# Fitting a nanobody to L-rhamnose mutarotase

The surface this nanobody covers on *Deinococcus* L-rhamnose mutarotase is a patchwork of helices and loops. Charged side chains sit close to histidine, proline and tryptophan rings, so a binder meets both polar and greasy ground.

The target sequence: MQRIASVIRLRPEHRDEYLRLHANPWPEVMATLRRVGVSNYSIFLHGDTLFSYLEFHGNSWEEAQAEIARDPKTREWWTHTDPCQEPVPGARPGEWWSTMTPVFLLE

The starting nanobody, 116 residues long: QVQLVESGGGLVRTGGSLRLSCAASGSISSADVFKWYRQAPGLQREWIATIFPGGSTFYASSVEGRFTGSRENEETVYLYLNNLEPEDTAVYYCEVFLLDERQPYWGQGTQVTVSS

Predicted structure:
């Protein structure tokens, strides 16, 4: 099991839309996440920064992400959510959500 | 690389109507989300409309019922401005967000001026 935490910026002009979308998430999108082995997926907002945390129970996060990206309903969902977001300052080239380095774990 | 050109702005009287156009050119490879914004002198840029790949639309409350967005095709969207008021005076901007690139592109803007 892998713990994956990431950050992205929320464009301030789209804050209400982003929050509304996540108050009423699409069941098919959640089903795809569960199918690929994602659990305990949480998104937090502080200021204009979104923090996400998830637990991944599969063999390859890279392959799981590719399968998620092939789901038509998930791609439709992203046409609503991705335009509300932008990379954080300091994101690596090509990064959307910037992966955070784990620094402490208490099991 | 995508270039956007807005057109159709101009001077119009209160109560009048305009149609704005936004034409995209360049490499468009997947689902695109168009958004309309406006910026009045001295104010921050305001989002006013979103046009999704399938043509469905979403509006800011300030313009809902008066403005209508539509998608003509993959590369061209319109914004119909009806029942215009002096407060609608602004530069109107088009943005396209390319999902596969996760990259926004902006136009130069078109001026709309509503006189009393």
């Amino acid at each position: 099991m892998q713990r994956i935490a990431s950050v992205i910026r929320l464009r301030p002009e789209h804050r209400d839309e982003y929050l509304r979308l996540h108050a009423n998430p699409w069941p098919e999108v959640m089903a795809t996440l569960r199918r690929v082995g994602v659990s305990n997926y949480s998104i937090f907002l502080h200021g204009d920064t979104l923090f996400s945390y998830l637990e991944f129970h599969g063999n390859s996060w890279e392959e799981a992400q590719a399968e998620i990206a092939r789901d038509p309903k998930t791609r439709e969902w992203w046409t609503h959510t991705d335009p509300c977001q932008e990379p954080v300052p300091g994101a690596r080239p090509g990064e959307w959500w910037s992966t955070m380095t784990p620094v402490f774990l208490l099991e | 690389q995508v270039q956007l050109v807005e057109s159709g702005g101009g001077l119009v009287r209160t109560g009048g109507s305009l149609r704005l156009s936004c034409a995209a050119s360049g490499s468009i490879s997947s689902a695109d989300v168009f958004k309309w914004y406006r910026q009045a002198p001295g104010l921050q840029r305001e989002w006013i409309a979103t046009i999704f790949p399938g043509g469905s639309t979403f509006y800011a409350s300030s313009v809902e019922g008066r403005f209508t967005g539509s998608r003509e095709n993959e590369e061209t969207v319109y914004l119909y401005l009806n029942n215009l008021e002096p407060e609608d005076t602004a530069v109107y901007y088009c943005e396209v967000f390319l999902l596969d690139e996760r990259q926004p592109y902006w136009g130069q803007g078109t001026q709309v001026t509503v006189s009393s």

Every structure and outcome here is a computer prediction, and no binding has been measured. Residues are numbered sequentially along each chain, without an antibody numbering scheme.

At the start, the binder's K35, Y37, W47 and E95 meet an early stretch of the target containing R11, H14 and E17. The binder's V33, F52, P53 and CDR3 loop cover the target from R75 to P83, and CDR3 also reaches the target's W96. Each mutant is built on the running best and compared with it, beginning with this design.

## 1. P53A/F97M/D100E

The P53A/F97M/D100E variant is predicted to lose much of its affinity for the target. Originally, P53 in CDR2 rests on the target's T79. In CDR3, F97 lies against the target's D82, P83 and W96, while D100 forms a salt bridge with its R75.

The mutant has no reliable pose, so its contacts are unknown. Replacing two rings with more flexible residues could loosen the fit, but the three mutations cannot be judged separately.

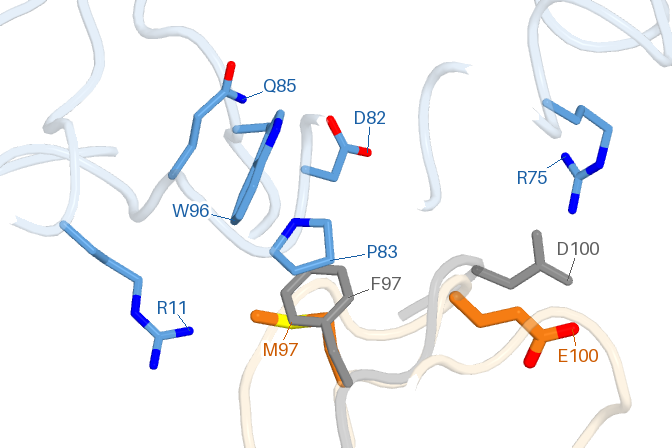
F97M and D100E laid onto the earlier pose, with old side chains gray, new ones orange, and target residues including R75, D82, P83 and W96 blue. Throughout, dashed lines are the polar contacts of just the one model drawn; only those that persist from model to model count as bonds in the text.

## 2. K35N

K35N is classed as strongly affinity-reducing in the prediction. The binder's K35, by CDR1, leans on the target's H14 and pairs with its E17. Asparagine is shorter and uncharged, so it probably cannot do either job as well, and the complex no longer settles into a dependable arrangement.

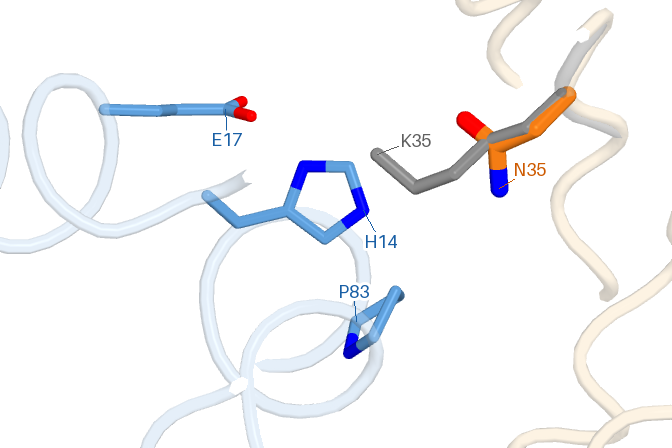
K35N superimposed on the earlier pose, near target H14, E17 and P83.

## 3. K35Y

Against the running best, K35Y is predicted to bind far more weakly. Tyrosine has more reach than asparagine, yet it too yields no trustworthy pose. A broad, rigid ring may fit badly where the slender lysine lies against the target's H14, and it offers the target's E17 no positive charge.

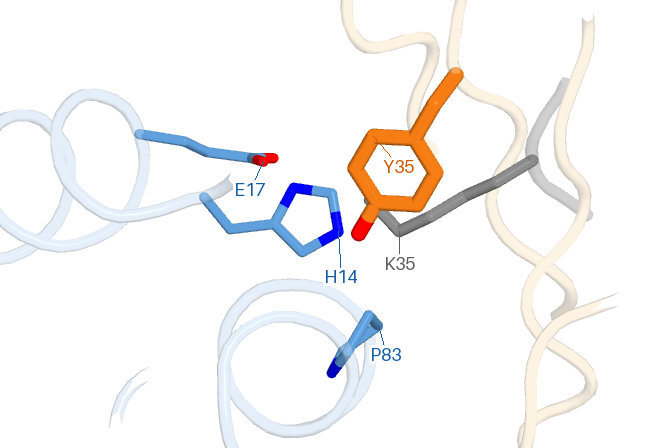
K35Y with target H14, E17 and P83.

## 4. S30E/E95Q/R102Y

At first pass, S30E/E95Q/R102Y seems about neutral for predicted binding. The pose changes, however. Binder position 30 in CDR1 makes no stable contact before or after. In CDR3, E95 had formed a salt bridge with the target's R11, and R102 had paired with the target's D82 while lying on its W96.

Now the binder's Q95 only grazes the target's G94. Its Y102 hydrogen-bonds to the target's Q65 and rests against Q65, A66 and A69. A tie in another pose does not show that the old salt bridges are dispensable in the original one. The starting design stays the running best.

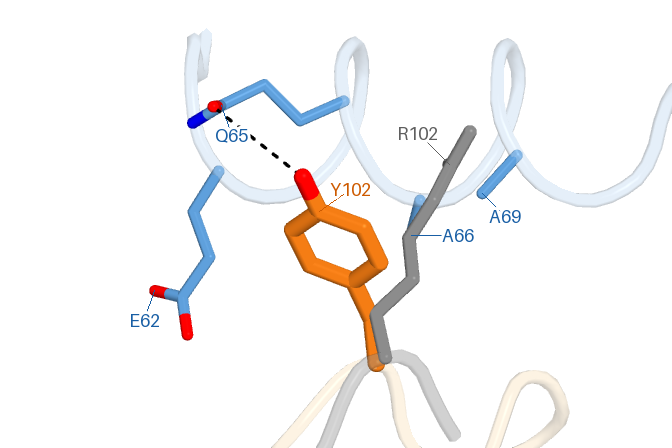
R102Y near target E62, Q65, A66 and A69, with the old binder laid onto the new pose.

## 5. V33L/F52M/D100G

Given V33L/F52M/D100G, the variant is expected to fall far short of the running best in binding. V33 in CDR1 normally sits against the target's T79 and P83, and F52 in CDR2 covers its T79 and H80.

The mutations enlarge the valine, remove the aromatic ring and delete the acid that pairs with the target's R75. Any of these could matter, and no clear pose emerges to tell them apart.

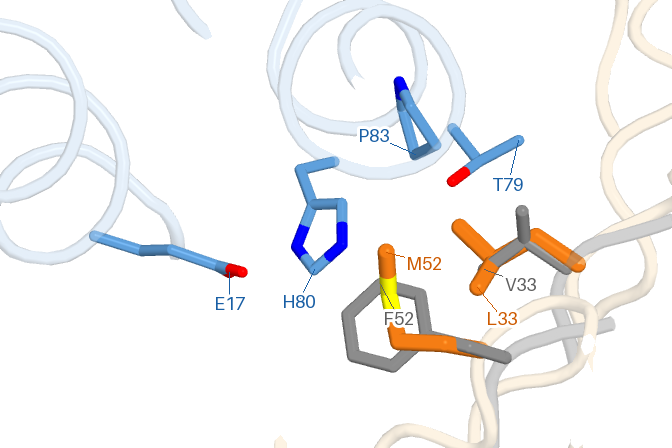
F52M and V33L overlaid on the earlier pose, with target E17, T79, H80 and P83.

## 6. F52Q/L99Q/D100W

Predicted binding worsens sharply with F52Q/L99Q/D100W, and the nanobody cannot be placed with confidence. The binder's F52 had covered the target's T79 and H80, and L99 in CDR3 had nestled against its W78 and D82. Glutamine makes both binder positions polar, while tryptophan puts bulk in place of the charge facing the target's R75. Lost hydrophobic packing is a plausible cause, though no mutation is isolated.

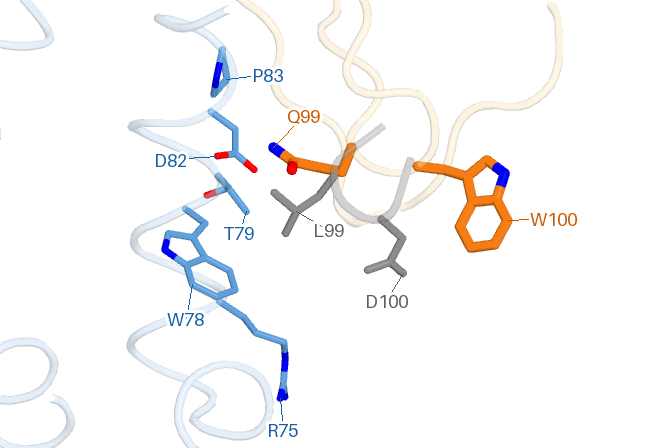
L99Q and D100W with target R75, W78, T79, D82 and P83.

## 7. K35F

The K35F variant is predicted to lose a great deal of affinity, again without a credible pose. Phenylalanine lacks the hydroxyl of tyrosine, so that group alone is unlikely to explain the K35Y result. With a small amide and two aromatics all faring badly, the space by the target's H14 and E17 appears to suit lysine's combination of length, flexibility and charge.

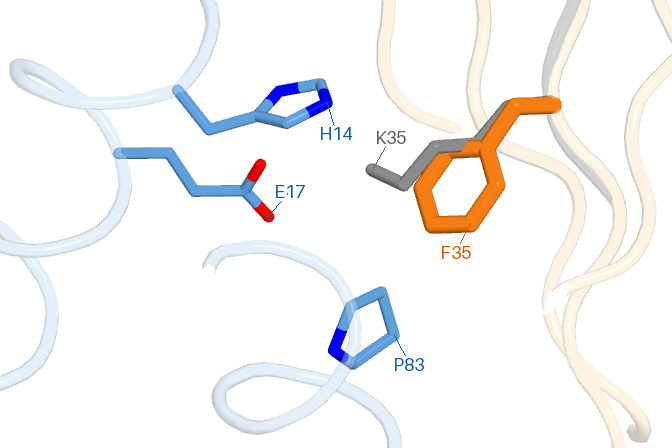
K35F placed on the earlier pose, beside target H14, E17 and P83.

## 8. F52Y

The prediction classes F52Y as affinity-enhancing. The binder's ring still lies on the target's T79 and H80, and its new hydroxyl hydrogen-bonds to the target's E17. The likely advantage is that tyrosine adds a polar link without giving up any packing, tying together both helical stretches of the site. F52Y joins the running best.

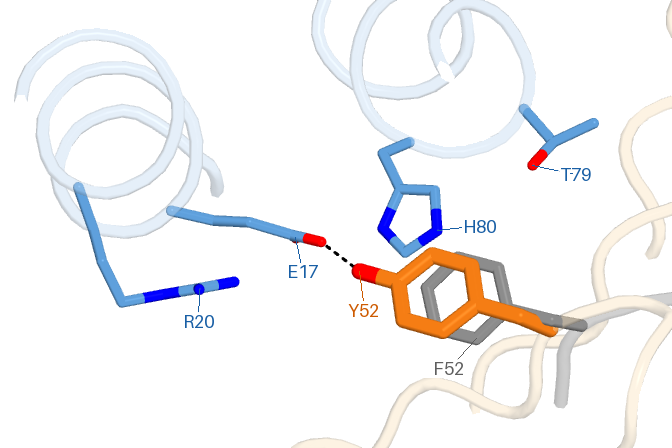
F52Y with target E17, R20, T79 and H80.

## 9. Y52F/L99P/R102K

Next to the running best, Y52F/L99P/R102K comes out as a far weaker predicted binder, with no well-defined pose. Reverting binder position 52 removes the hydroxyl that bonds to the target's E17, but the starting design docks without it, so the CDR3 mutations probably contribute.

Proline may distort the loop where leucine touched the target's W78, T79 and D82. Lysine keeps the charge facing the target's D82 but lacks arginine's flat end, which suits packing on a ring like the target's W96.

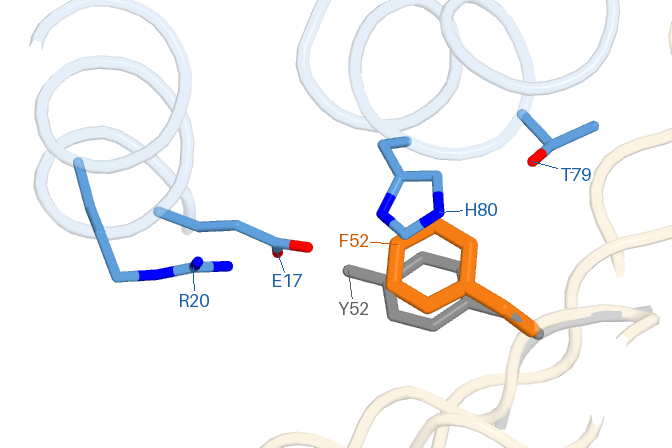
Y52F laid over the earlier pose, with target E17, R20, T79 and H80.

## 10. L99M

On a first look, L99M seems to help predicted binding. Methionine touches the same target residues as leucine: W78, T79 and D82. Elsewhere, the binder's T50 gains a hydrogen bond to the target's E17, and its D100 loses the salt bridge to the target's R75.

These contacts do not clearly explain the gain, although an unbranched, flexible side chain may settle more comfortably against the helix. L99M is carried forward.

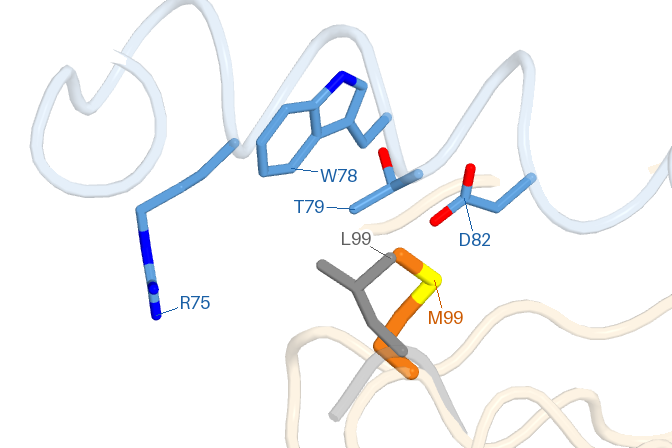
L99M with target R75, W78, T79 and D82.

## 11. Y52D

With Y52D, the variant is expected to bind far less well than the running best. Aspartate still touches the target's H80 and even hydrogen-bonds to it, but it gives up the bond to the target's E17 and brings a negative charge near its E76.

The binder's Y37 also loses its hydrogen bond to the target's R11, and its W47 shifts from the target's E13 to E17. Charge repulsion and the missing ring probably unsettle the wider interface together.

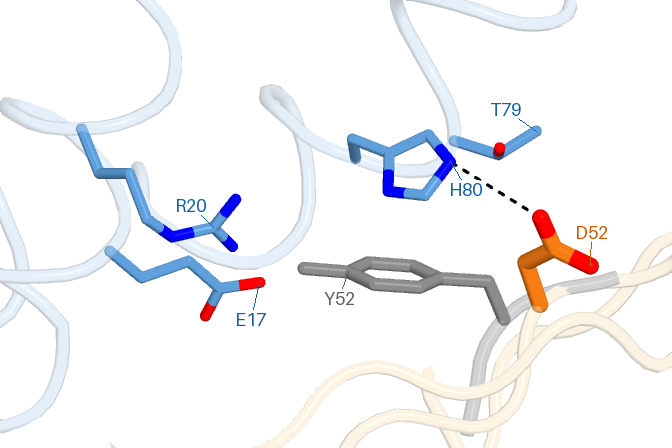
Y52D with target E17, R20, T79 and H80.

## 12. A31R/F58R/P104Y

Modelled binding improves with A31R/F58R/P104Y. The richest change is in CDR3, where P104 only brushed the target's R11. The binder's Y104 now hydrogen-bonds to that arginine, packs against the target's R11, P83 and W96, and makes hydrogen bonds to the target backbone at D82, P83 and Q85.

In CDR2, R58 keeps the phenylalanine's packing on the target's E17 and R20 and adds a salt bridge to E17, though its charge sits near R20. In CDR1, A31 hardly reached the target's T79, and R31 lands near another like charge, the target's R75.

Elsewhere, the binder's Y52 regains a lapsed contact with the target's T79. Its K35 and T50 lose their polar links to the target's E17, and its M99 leaves the target's D82. Y104 looks the likeliest source of the gain, but it is not tested alone. All three mutations enter the running best.

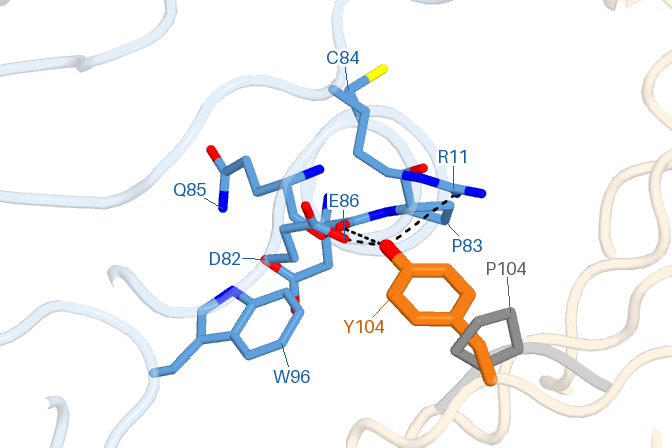
P104Y with target residues including R11, D82, P83, Q85 and W96.

## 13. V33L/Y52R/R102Y

The V33L/Y52R/R102Y variant is predicted to give up much of its affinity, and its pose is unresolved. It alters the binder's contact with the target's T79 and P83, removes the tyrosine spanning the target's E17 and H80, and takes away the positive partner of its D82. V33L has now appeared in two much weaker mutants, but never alone, so its share is uncertain.

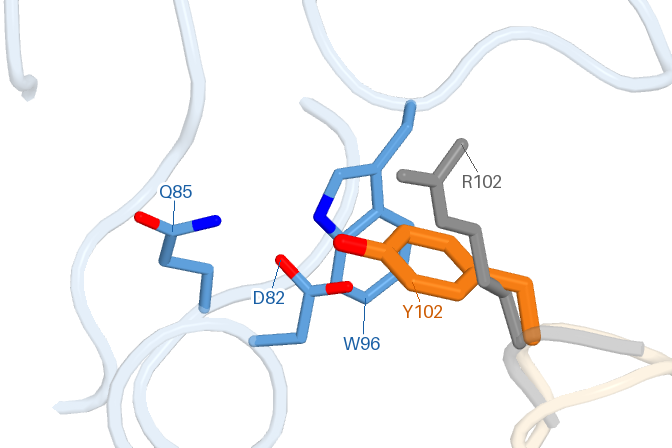
R102Y set onto the earlier pose, with target D82, Q85 and W96.

## 14. Y52T

Y52T falls in the affinity-reducing class, as computed. Threonine keeps contact with the target's H80 but loses the packing on its T79 and the hydrogen bond to its E17. A hydroxyl evidently needs the ring's length to reach that far. The drop is milder than the one seen with aspartate, perhaps because threonine brings no negative charge.

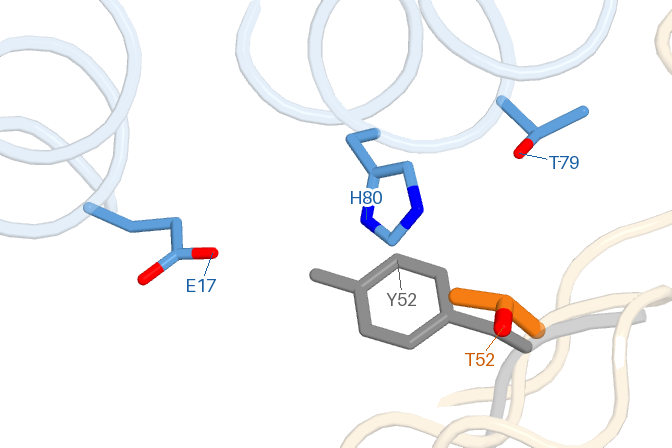
Y52T with target E17, T79 and H80.

## 15. R102N

Compared with the running best, R102N is predicted to be a much weaker binder, and no convincing pose remains. This mutant isolates the CDR3 arginine, which pairs with the target's D82 and lies on its W96. Short, neutral asparagine is poorly equipped for either role. The arginine appears important to this binding mode, which fits with the earlier tie involving R102Y arising in a different pose.

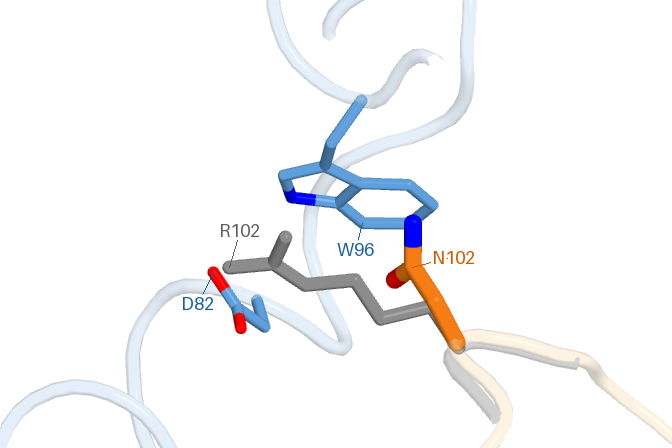
R102N overlaid on the earlier pose, beside target D82 and W96.

## 16. V33N/E95S/F97I

An initial read of V33N/E95S/F97I suggests that it badly hurts predicted binding. Asparagine makes the binder's contact with the target's T79 and P83 polar, serine cannot form the salt bridge to its R11, and isoleucine removes the flat ring against its D82, P83 and W96. Without a reliable pose, the loss cannot be divided among them.

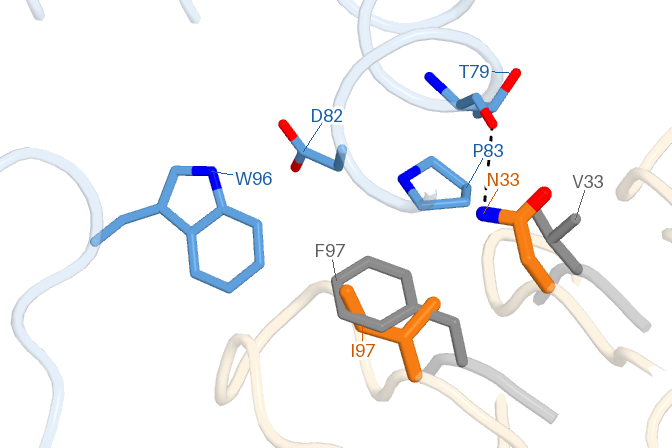
F97I and V33N with target T79, D82, P83 and W96.

## 17. R58Y

Given R58Y, the variant is expected to roughly equal the running best in binding. Tyrosine keeps the packing on the target's E17 and R20, shedding both the salt bridge to the first and the repulsion from the second.

Meanwhile, the binder's K35 recovers its salt bridge to the target's E17, its M99 returns to the target's D82, and its R31 hydrogen-bonds to the target backbone at R75. Its Y52 slips off the target's T79. These exchanges seem to cancel, and R58 is retained.

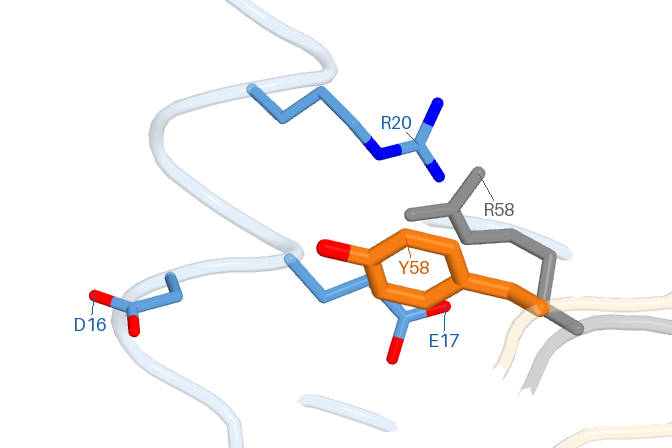
R58Y with target D16, E17 and R20.

## What this target wants

The best design overall is mutant 12, which carries A31R/F52Y/F58R/L99M/P104Y. It has a confidently modelled interface and is predicted to bind far better than the starting nanobody.

Its sequence: QVQLVESGGGLVRTGGSLRLSCAASGSISSRDVFKWYRQAPGLQREWIATIYPGGSTRYASSVEGRFTGSRENEETVYLYLNNLEPEDTAVYYCEVFLMDERQYYWGQGTQVTVSS

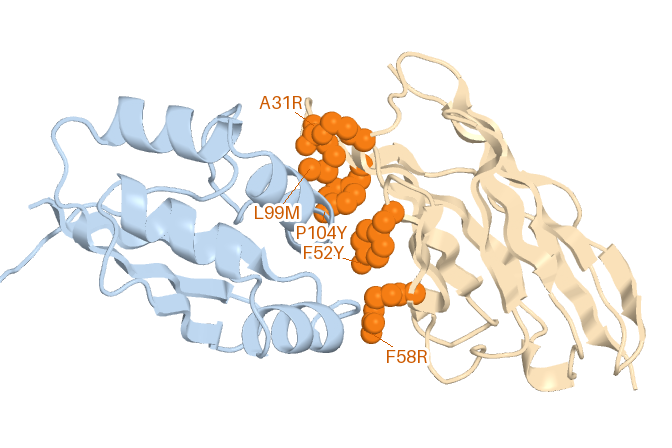
The final complex, with the target pale blue, the binder pale orange and side chains that differ from the start as orange spheres.

The predictions favor a binder that combines packing with a well-placed polar group. The clearest single-mutation evidence supports tyrosine at binder position 52, covering the target's T79 and H80 while reaching its E17, and methionine at binder position 99, against the target's W78 and T79. It also supports keeping the binder's K35 by the target's H14, and its R102 on the target's D82 and W96.

The binder's Y104 fits richly among the target's R11, P83 and W96, though its benefit is inferred from a combined mutant, and R31 has no demonstrated benefit of its own. Binder position 58 accepts arginine or tyrosine over the target's E17 and R20. The binder's V33, P53, E95 and F97 are sensible to keep, but they change only in groups, and the framework contacts from Y37 and W47 go untested.

The predictions argue against short or acidic side chains at binder position 52, asparagine or aromatic rings at 35, and a short neutral residue at 102. Salt bridges alone are an unreliable guide: those from the binder's D100 and K35 both disappear in mutants whose predicted binding improves.